The target was the UPF0237 protein PAE3582, with this sequence: MELAVVSVLGADRVGIVAGISSVLAKHNVNIVDISQTVVQNIFSMVMIVDISKADVDISQLRRELEEEGKRLGVMVAVYHIDVFKYMQRI

The starting binder was a nanobody: EVQLVESGGGLVQPGRSLTLSCAASGFTSSVLWMGWYRQAPGKQRELVAAIQGGNTMYADSVKGRFTISRDNAKNSIYLQMNSLRPEDTALYYCAALVLRGRPSEKYWGQGTQVTVSS

A model of the two together, with the target as the first chain:
């Protein structure tokens, strides 16, 4: 299992989760875990996703998710999970 | 331990500028985004500006006047506030969303007061 983190931040509006999830589904990326909050119309969402069977590499997935974020009016960042695992072991 | 420490607040006249700083410790490589919120008396806390992965967002009321920036070497973010108005008067908080074990945890600083008054 190869995991990535998708972090979304922006103005809360209809369709954010649907839009991001559609890009993930297009590339055969499963959502393993999702957490979201809305505070004063600001949407924040973190997804843990499984990219082991993705039909594109993480760089291309990041580009497409960032483009979808622009269409939705939100910021999207994508990180390989290993960015976080090594820091937590200290 | 995770800590956010704000500084740079003060009393200034309308039209002037201030720079706020937020120094972060204990989680800089785990941070998903950082930002500035503010809370004026009798109002709810609102997002002012945020930075995530090299991208920024701003509340409509501050676009063109405020700039958020990040210095990864100093583990700090800044808020440059230009053309200050009395309605910018508030307690300004640094916030960070951090990935720790569970998907995320939100952390807050203690706040720094900005007062814009003649």
């Amino acid at each position: 299992m190869e995991l990535a983190v998708v972090s979304v931040l922006g103005a809360d509006r209809v369709g954010i989760v649907a839009g991001i999830s559609s890009v993930l589904a297009k590339h055969n990326v499963n959502i393993v875990d999702i957490s979201q909050t809305v505070v004063q119309n600001i949407f924040s969402m973190v997804m843990i996703v499984d990219i082991s069977k993705a039909d594109v590499d993480i760089s291309q997935l990041r580009r497409e998710l960032e483009e979808e974020g622009k269409r939705l009016g939100v910021m999207v960042a994508v990180y390989h999970i290993d960015v976080f695992k090594y820091m937590q072991r200290i | 331990e995770v800590q956010l420490v704000e500084s740079g607040g003060g009393l200034v006249q309308p039209g002037r500028s201030l720079t706020l700083s937020c120094a972060a410790s204990g989680f800089t490589s785990s941070v998903l985004w950082m930002g500035w919120y503010r809370q004026a008396p009798g109002k709810q806390r609102e997002l002012v500006a945020a930075i995530q992965g090299g991208n920024t967002m701003y509340a409509d009321s501050v676009k063109g006047r405020f700039t958020i920036s990040r210095d990864n070497a100093k583990n700090s973010i800044y808020l440059q506030m230009n053309s200050l108005r009395p309605e910018d008067t508030a307690l300004y908080y640094c916030a960070a969303l951090v990935l720790r074990g569970r998907p995320s945890e939100k952390y807050w600083g203690q706040g720094t007061q900005v007062t814009v008054s003649s």

Residues are numbered sequentially along each chain, not by an antibody scheme. The site lay mostly on the target's β-strands, where hydrophobic Val5, Leu9 and Val46 mixed with polar Ser7, Ser35 and Ser44, while a helix supplied Phe84. All three binder CDR loops and part of the framework met this surface. However plausible, the structures and binding effects described here were computed, not measured.

## Variant 1: Leu32Gln

Leu32, in the binder's CDR1, rested against target Ser7, Val46, Tyr79 and Phe84. Swapping it for glutamine greatly reduced predicted binding. No reliable pose emerged, probably because a polar amide suited this largely hydrophobic patch poorly.

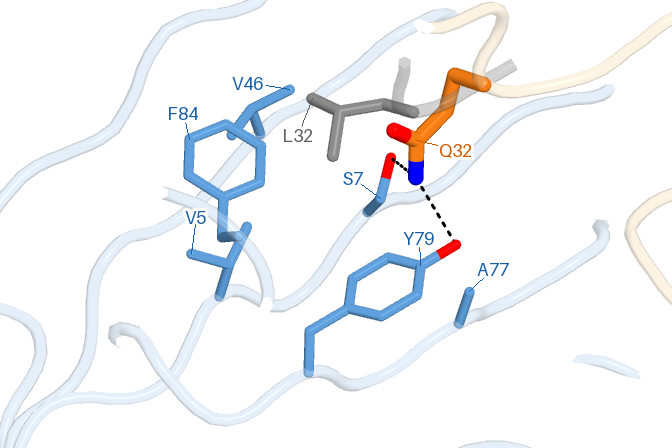
Leu32Gln, with the old side chain gray, the new one orange and target residues, including Val46, Tyr79 and Phe84, blue. The close-ups each come from a single predicted structure, whose polar contacts are dashed; the description keeps to bonds found in a majority of the models.

## Variant 2: Leu99Asn

In CDR3, Leu99 touched target Val5 and Phe84, and its backbone hydrogen-bonded to target Gln88. With asparagine, predicted binding was sharply reduced. The binder could not be placed with confidence, suggesting a second need for nonpolar packing.

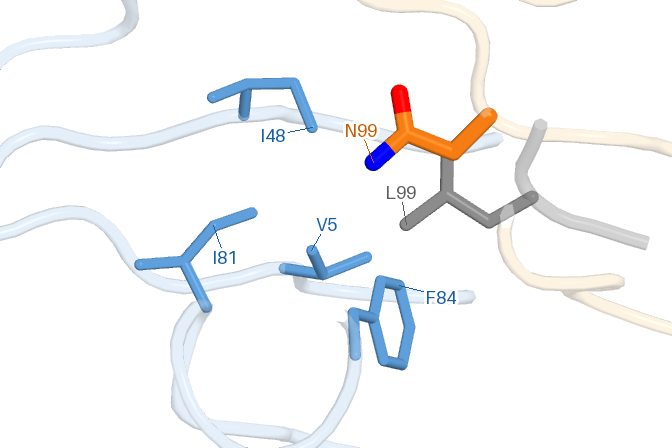
Leu99Asn near target Val5, Ile48, Ile81 and Phe84.

## Variant 3: Ser104Asn

Ser104 of CDR3 only grazed target Ser35 and Val46. Asparagine left predicted binding essentially unchanged, so the start remained the incumbent, or best design so far. The new residue made the same faint contacts, and binder Leu99 lost its backbone hydrogen bond at no apparent cost.

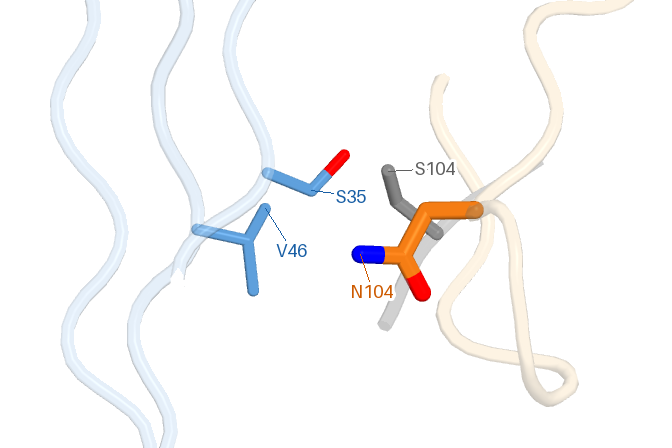
Ser104Asn beside target Ser35 and Val46.

## Variant 4: Ser30Gly + Pro103Arg

Ser30 in CDR1 brushed target Phe84 and Met87, while Pro103 in CDR3 lay against target Ser35. The pair improved predicted binding and became the incumbent. Gly30 stayed peripheral and Arg103 found no lasting partner, but binder Leu99 reached target Ile48, and binder Ser104 engaged target Val46 and hydrogen-bonded to Ser35. CDR3 may have settled better, though neither swap could be credited alone.

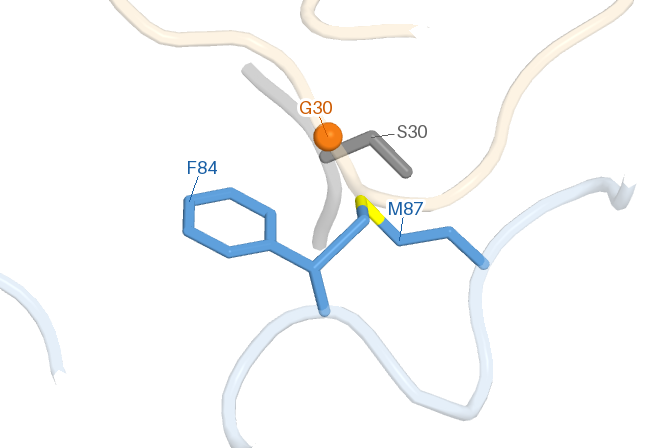
Ser30Gly near target Phe84 and Met87.

## Variant 5: Phe27Tyr + Gln52Ile

Phe27 in CDR1 had no stable contact, whereas Gln52 in CDR2 hydrogen-bonded to the target's Ser7 side chain and Ser7 and Met75 backbones. Predicted binding was greatly reduced. In a shifted pose, Tyr27 skimmed target Met87 and Ile52 leaned on target Ser7. Isoleucine's inability to replace those hydrogen bonds was the likely cause.

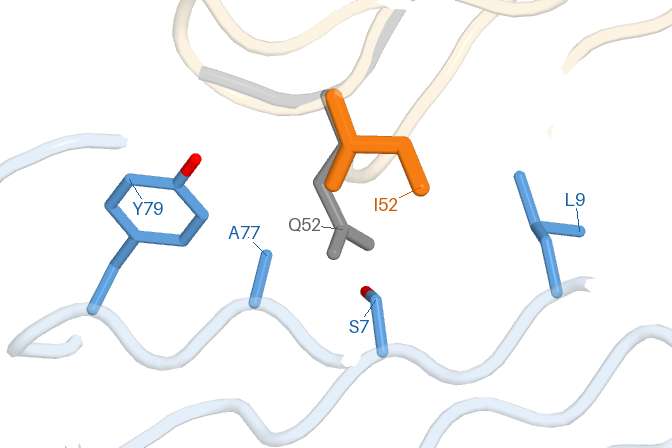
Gln52Ile near target Ser7 and Ala77, with the old binder overlaid on the new pose.

## Variant 6: Arg102Gly

Arg102 in CDR3 lightly touched target Met1, Leu3, Val32, Asp33 and Ile48. Glycine reduced predicted binding. Only a faint contact with Asp33 survived, and losing the positive charge near that acidic target residue may have mattered.

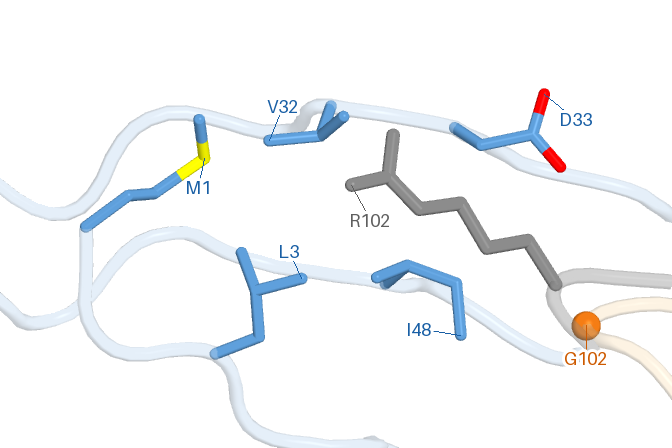
Arg102Gly near target Val32, Asp33 and Ile48.

## Variant 7: Ser104Met

Binder Ser104 hydrogen-bonded to target Ser35 and touched Val46. Predicted binding improved with methionine, which was carried forward. The pose shifted, and Met104 spread across target Ser35 to Thr37 and Ser44 to Val46, apparently filling space that serine had left open. Binder framework residue Tyr37 also gained a hydrogen bond to the target's Val39 backbone.

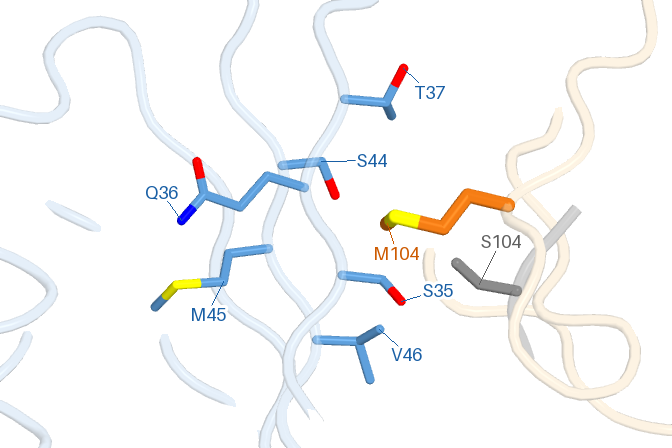
Ser104Met against target Ser35 to Thr37 and Ser44 to Val46.

## Variant 8: Met104Ala + Lys106Tyr

Binder Met104 covered that strand patch, while Lys106 in CDR3 touched target Thr37 and Val39 and hydrogen-bonded to the Val38 backbone. Together the swaps reduced predicted binding. As the pose moved, Ala104 kept only target Val46 and Tyr106 only target Thr37, so either loss could have contributed.

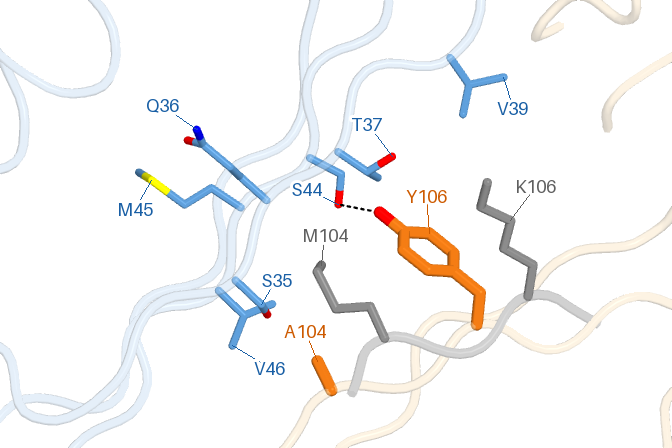
Met104Ala + Lys106Tyr near target Thr37, Val39 and Val46.

## Variant 9: Ser29Phe + Arg102Asn + Met104Ala

Ser29 in CDR1 grazed target Phe84 and Lys85. Binder Arg102 now formed a salt bridge with target Asp33, and Met104 filled the strand patch. Predicted binding was strongly reduced. Phe29 and Asn102 made only glancing contacts, and Ala104 held just target Val46. Losing the charge pair and the packing together probably explained the drop.

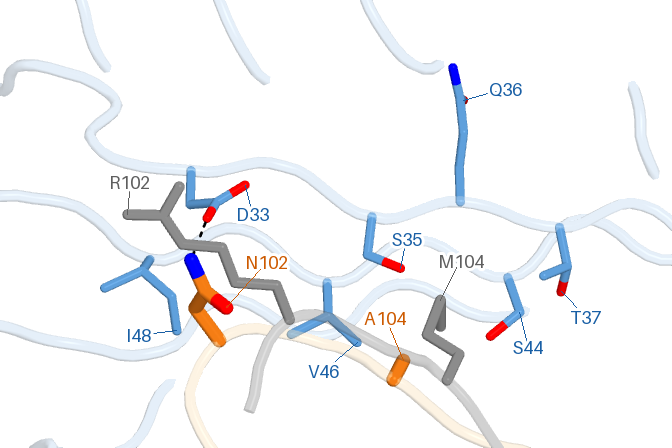
Met104Ala + Arg102Asn near target Asp33, Ser35 and Val46.

## Variant 10: Arg102Gly + Arg103Pro

Besides its salt bridge, binder Arg102 made a backbone hydrogen bond to target Ser35; neighboring Arg103 had no regular partner. A large reduction in predicted binding followed. With no dependable pose, the cause was uncertain, but proline may have constrained a loop already deprived of an anchor.

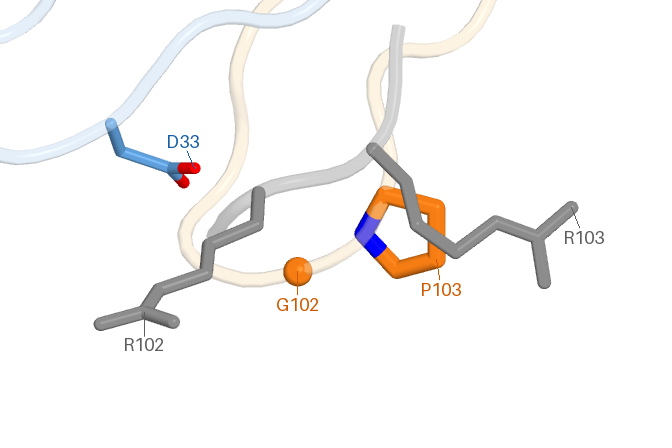
Arg102Gly + Arg103Pro near target Asp33, with the variant overlaid on the earlier pose.

## Variant 11: Arg102Gly + Arg103Ala + Glu105Pro

Of these CDR3 residues, only Arg102 steadily engaged the target, at Asp33 and Ser35. Predicted binding improved, giving a new incumbent. Gly102 made light contacts and Pro105 none that lasted, but Ala103 nestled against target Ser35, Gln36, Thr37 and Ser44, with a backbone hydrogen bond to Ser44. The loop seemed to have rearranged, seating alanine where binder Met104 had been, although the swaps' separate contributions were unresolved.

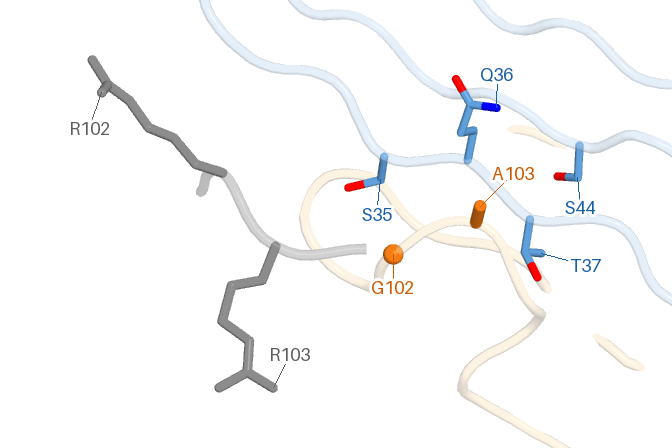
Arg103Ala + Arg102Gly near target Ser35, Gln36, Thr37 and Ser44, with the old binder overlaid on the new pose.

## Variant 12: Ser29Phe + Gly102Ser + Ala103Ile

Binder Ser29 lacked a stable contact, Gly102 skimmed target Ser35 and Val46, and binder Ala103 occupied the strand patch. This combination greatly reduced predicted binding. In the altered pose, Phe29 met target Gln88, Ser102 brushed target Asp33, and Ile103 left the patch, perhaps being too bulky for alanine's place.

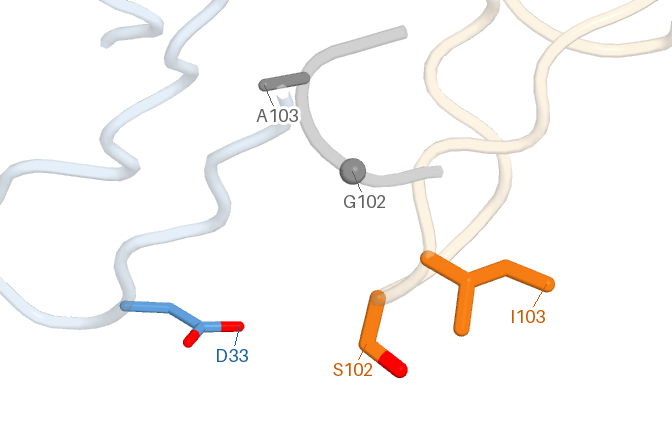
Ala103Ile + Gly102Ser near target Asp33, with the old binder overlaid on the new pose.

## Variant 13: Gly53Val + Leu99Tyr

Gly53 in CDR2 just reached target Tyr79, and binder Leu99 sat against target Val5, Ile48 and Phe84. Predicted binding was severely reduced. No trustworthy pose resulted; both swaps added bulk, and either might have crowded the interface.

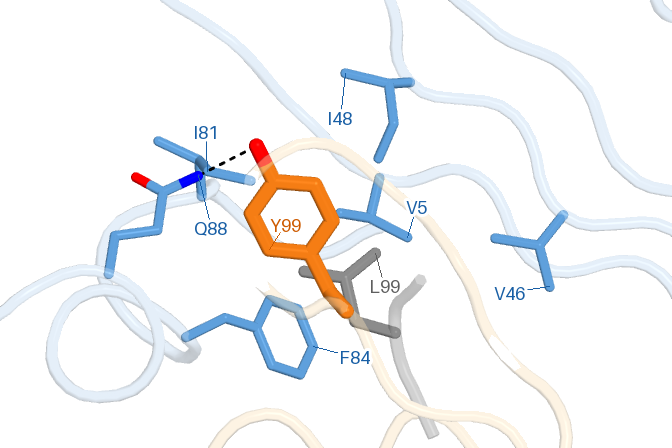
Leu99Tyr among target Val5, Ile48, Ile81 and Phe84.

## Variant 14: Ala103Arg

Binder Ala103 lay against target Ser35 to Thr37 and Ser44. Restoring arginine greatly reduced predicted binding. Arg103 instead touched target Asp33 and hydrogen-bonded to the Val32 backbone, in a shifted pose that cost binder Trp33 and Gln52 some contacts. Arginine, acceptable in the earlier loop, apparently could not fit the rearranged one.

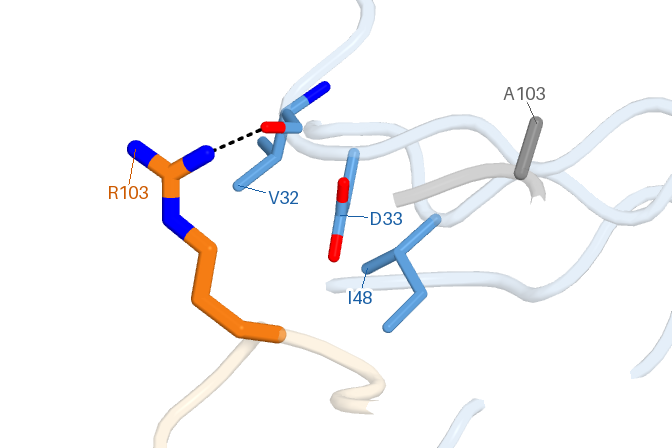
Ala103Arg near target Val32, Asp33 and Ile48, with the old binder overlaid on the new pose.

## Variant 15: Gly102Val

Binder Gly102 made marginal contact with target Ser35 and Val46. With valine, predicted binding was much reduced. Val102 still grazed target Ser35, and binder Ala103 lost target Thr37. These small changes hardly explained the result, though this loop may have needed glycine's backbone freedom.

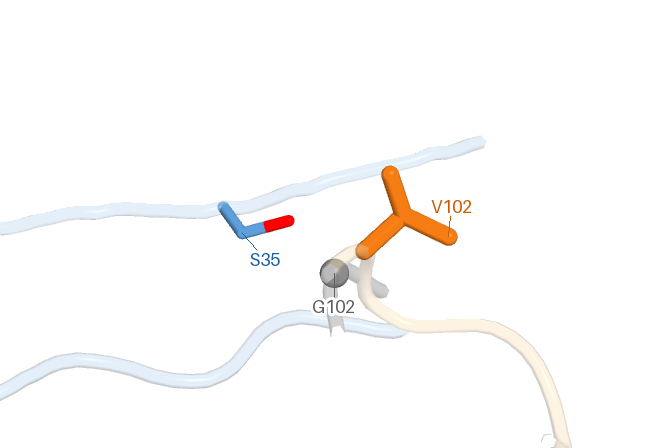
Gly102Val beside target Ser35.

## Variant 16: Gly30Thr + Gln52Leu + Ala103His

In the binder, Gly30 brushed target Phe84, Gln52 hydrogen-bonded to target Ser7, and Ala103 held the strand patch. The swaps sharply reduced predicted binding. The pose changed, with Thr30 and Leu52 both against target Phe84 and His103 off the patch. The added packing presumably could not offset the lost hydrogen bonds and close fit.

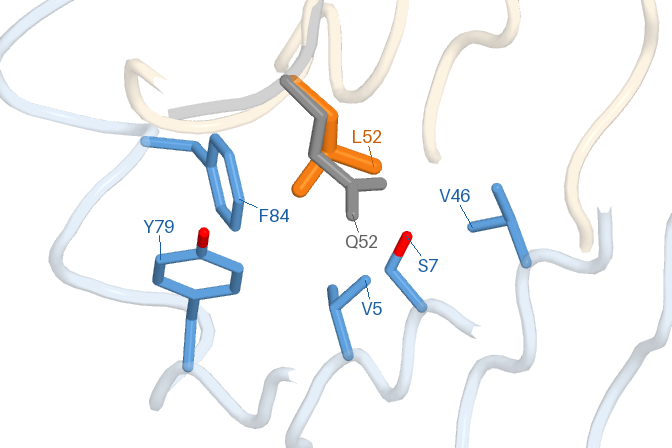
Gln52Leu near target Ser7, Tyr79 and Phe84, with the old binder overlaid on the new pose.

## Variant 17: Thr28Gln + Gly30Phe + Gln52Val

Thr28 and Gly30 in CDR1 lightly touched target Gln88 and Phe84, respectively, while binder Gln52 bonded to target Ser7. Predicted binding was reduced. Gln28 had no lasting contact, Phe30 met target Phe84, and Val52 met target Leu9 and Met75. Again, hydrophobic contacts seemed a poor exchange for glutamine's hydrogen bonds.

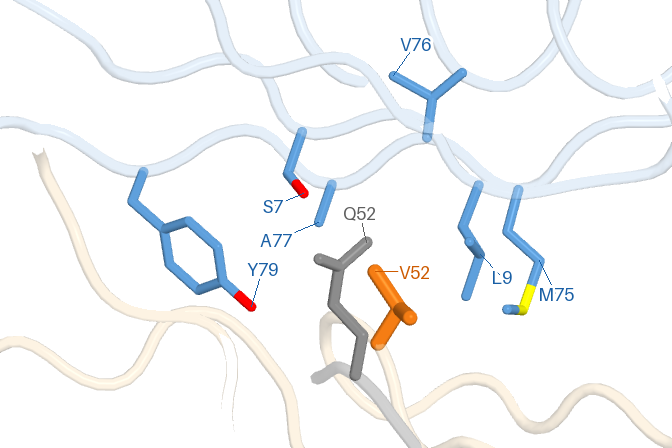
Gln52Val near target Ser7, Leu9 and Met75.

## Variant 18: Met104Ser

Binder Met104 by now rested only on target Thr37 and Val39. Returning to serine improved predicted binding, and the swap was kept. Ser104 scarcely reached target Thr37, while binder Gln52 gained packing against target Ser7. With Ala103 filling the patch, methionine's bulk had probably become a burden.

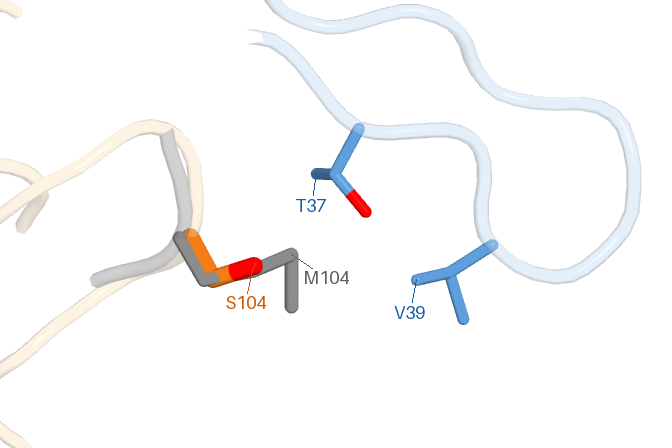
Met104Ser near target Thr37 and Val39.

## Variant 19: Ala103Arg

Binder Ala103, now next to Ser104, still contacted target Ser35 to Thr37 and Ser44. Arginine greatly reduced predicted binding. It found no consistent partner, suggesting that a smaller neighbor did not make room for it.

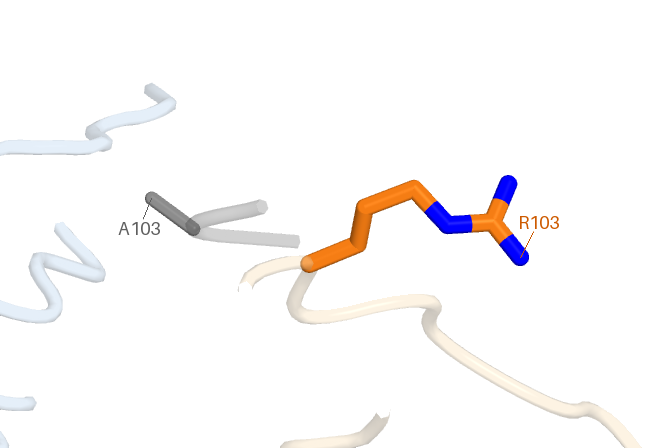
Ala103Arg, with the old binder overlaid on the new pose and no target residue near enough to draw.

## What the target favored

Variant 18 was the best overall, with a confidently modelled interface and predicted binding greatly improved over the start. It carried Ser30Gly + Arg102Gly + Pro103Ala + Glu105Pro: EVQLVESGGGLVQPGRSLTLSCAASGFTSGVLWMGWYRQAPGKQRELVAAIQGGNTMYADSVKGRFTISRDNAKNSIYLQMNSLRPEDTALYYCAALVLRGGASPKYWGQGTQVTVSS

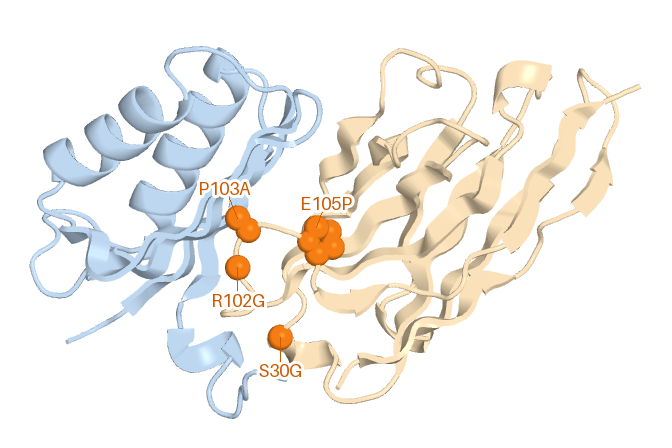
The final complex, with the target pale blue, the binder pale orange and side chains differing from the start as orange spheres.

The predictions favored leucines at binder positions 32 and 99, against the hydrophobic surface around target Val5 and Phe84. They also favored glutamine at 52 for hydrogen bonding to target Ser7, although it was never swapped alone. Binder Trp33, Asn55 and Met57 covered the area around target Leu9 and Met75, and framework Gln44 and Leu47 met target Gln40 and Ile42, but alternatives there went untested.

The target patch around Ser35, Thr37 and Ser44 appeared to want one close-fitting occupant. Binder Met104 served in the earlier loop, but the best predicted arrangement used a small Ala103, flanked by Gly102 and Ser104, with Pro105 following. The predictions argued against polar amides at 32 or 99, hydrophobic replacements at 52 and, once alanine held the patch, bulky side chains at 102 through 104.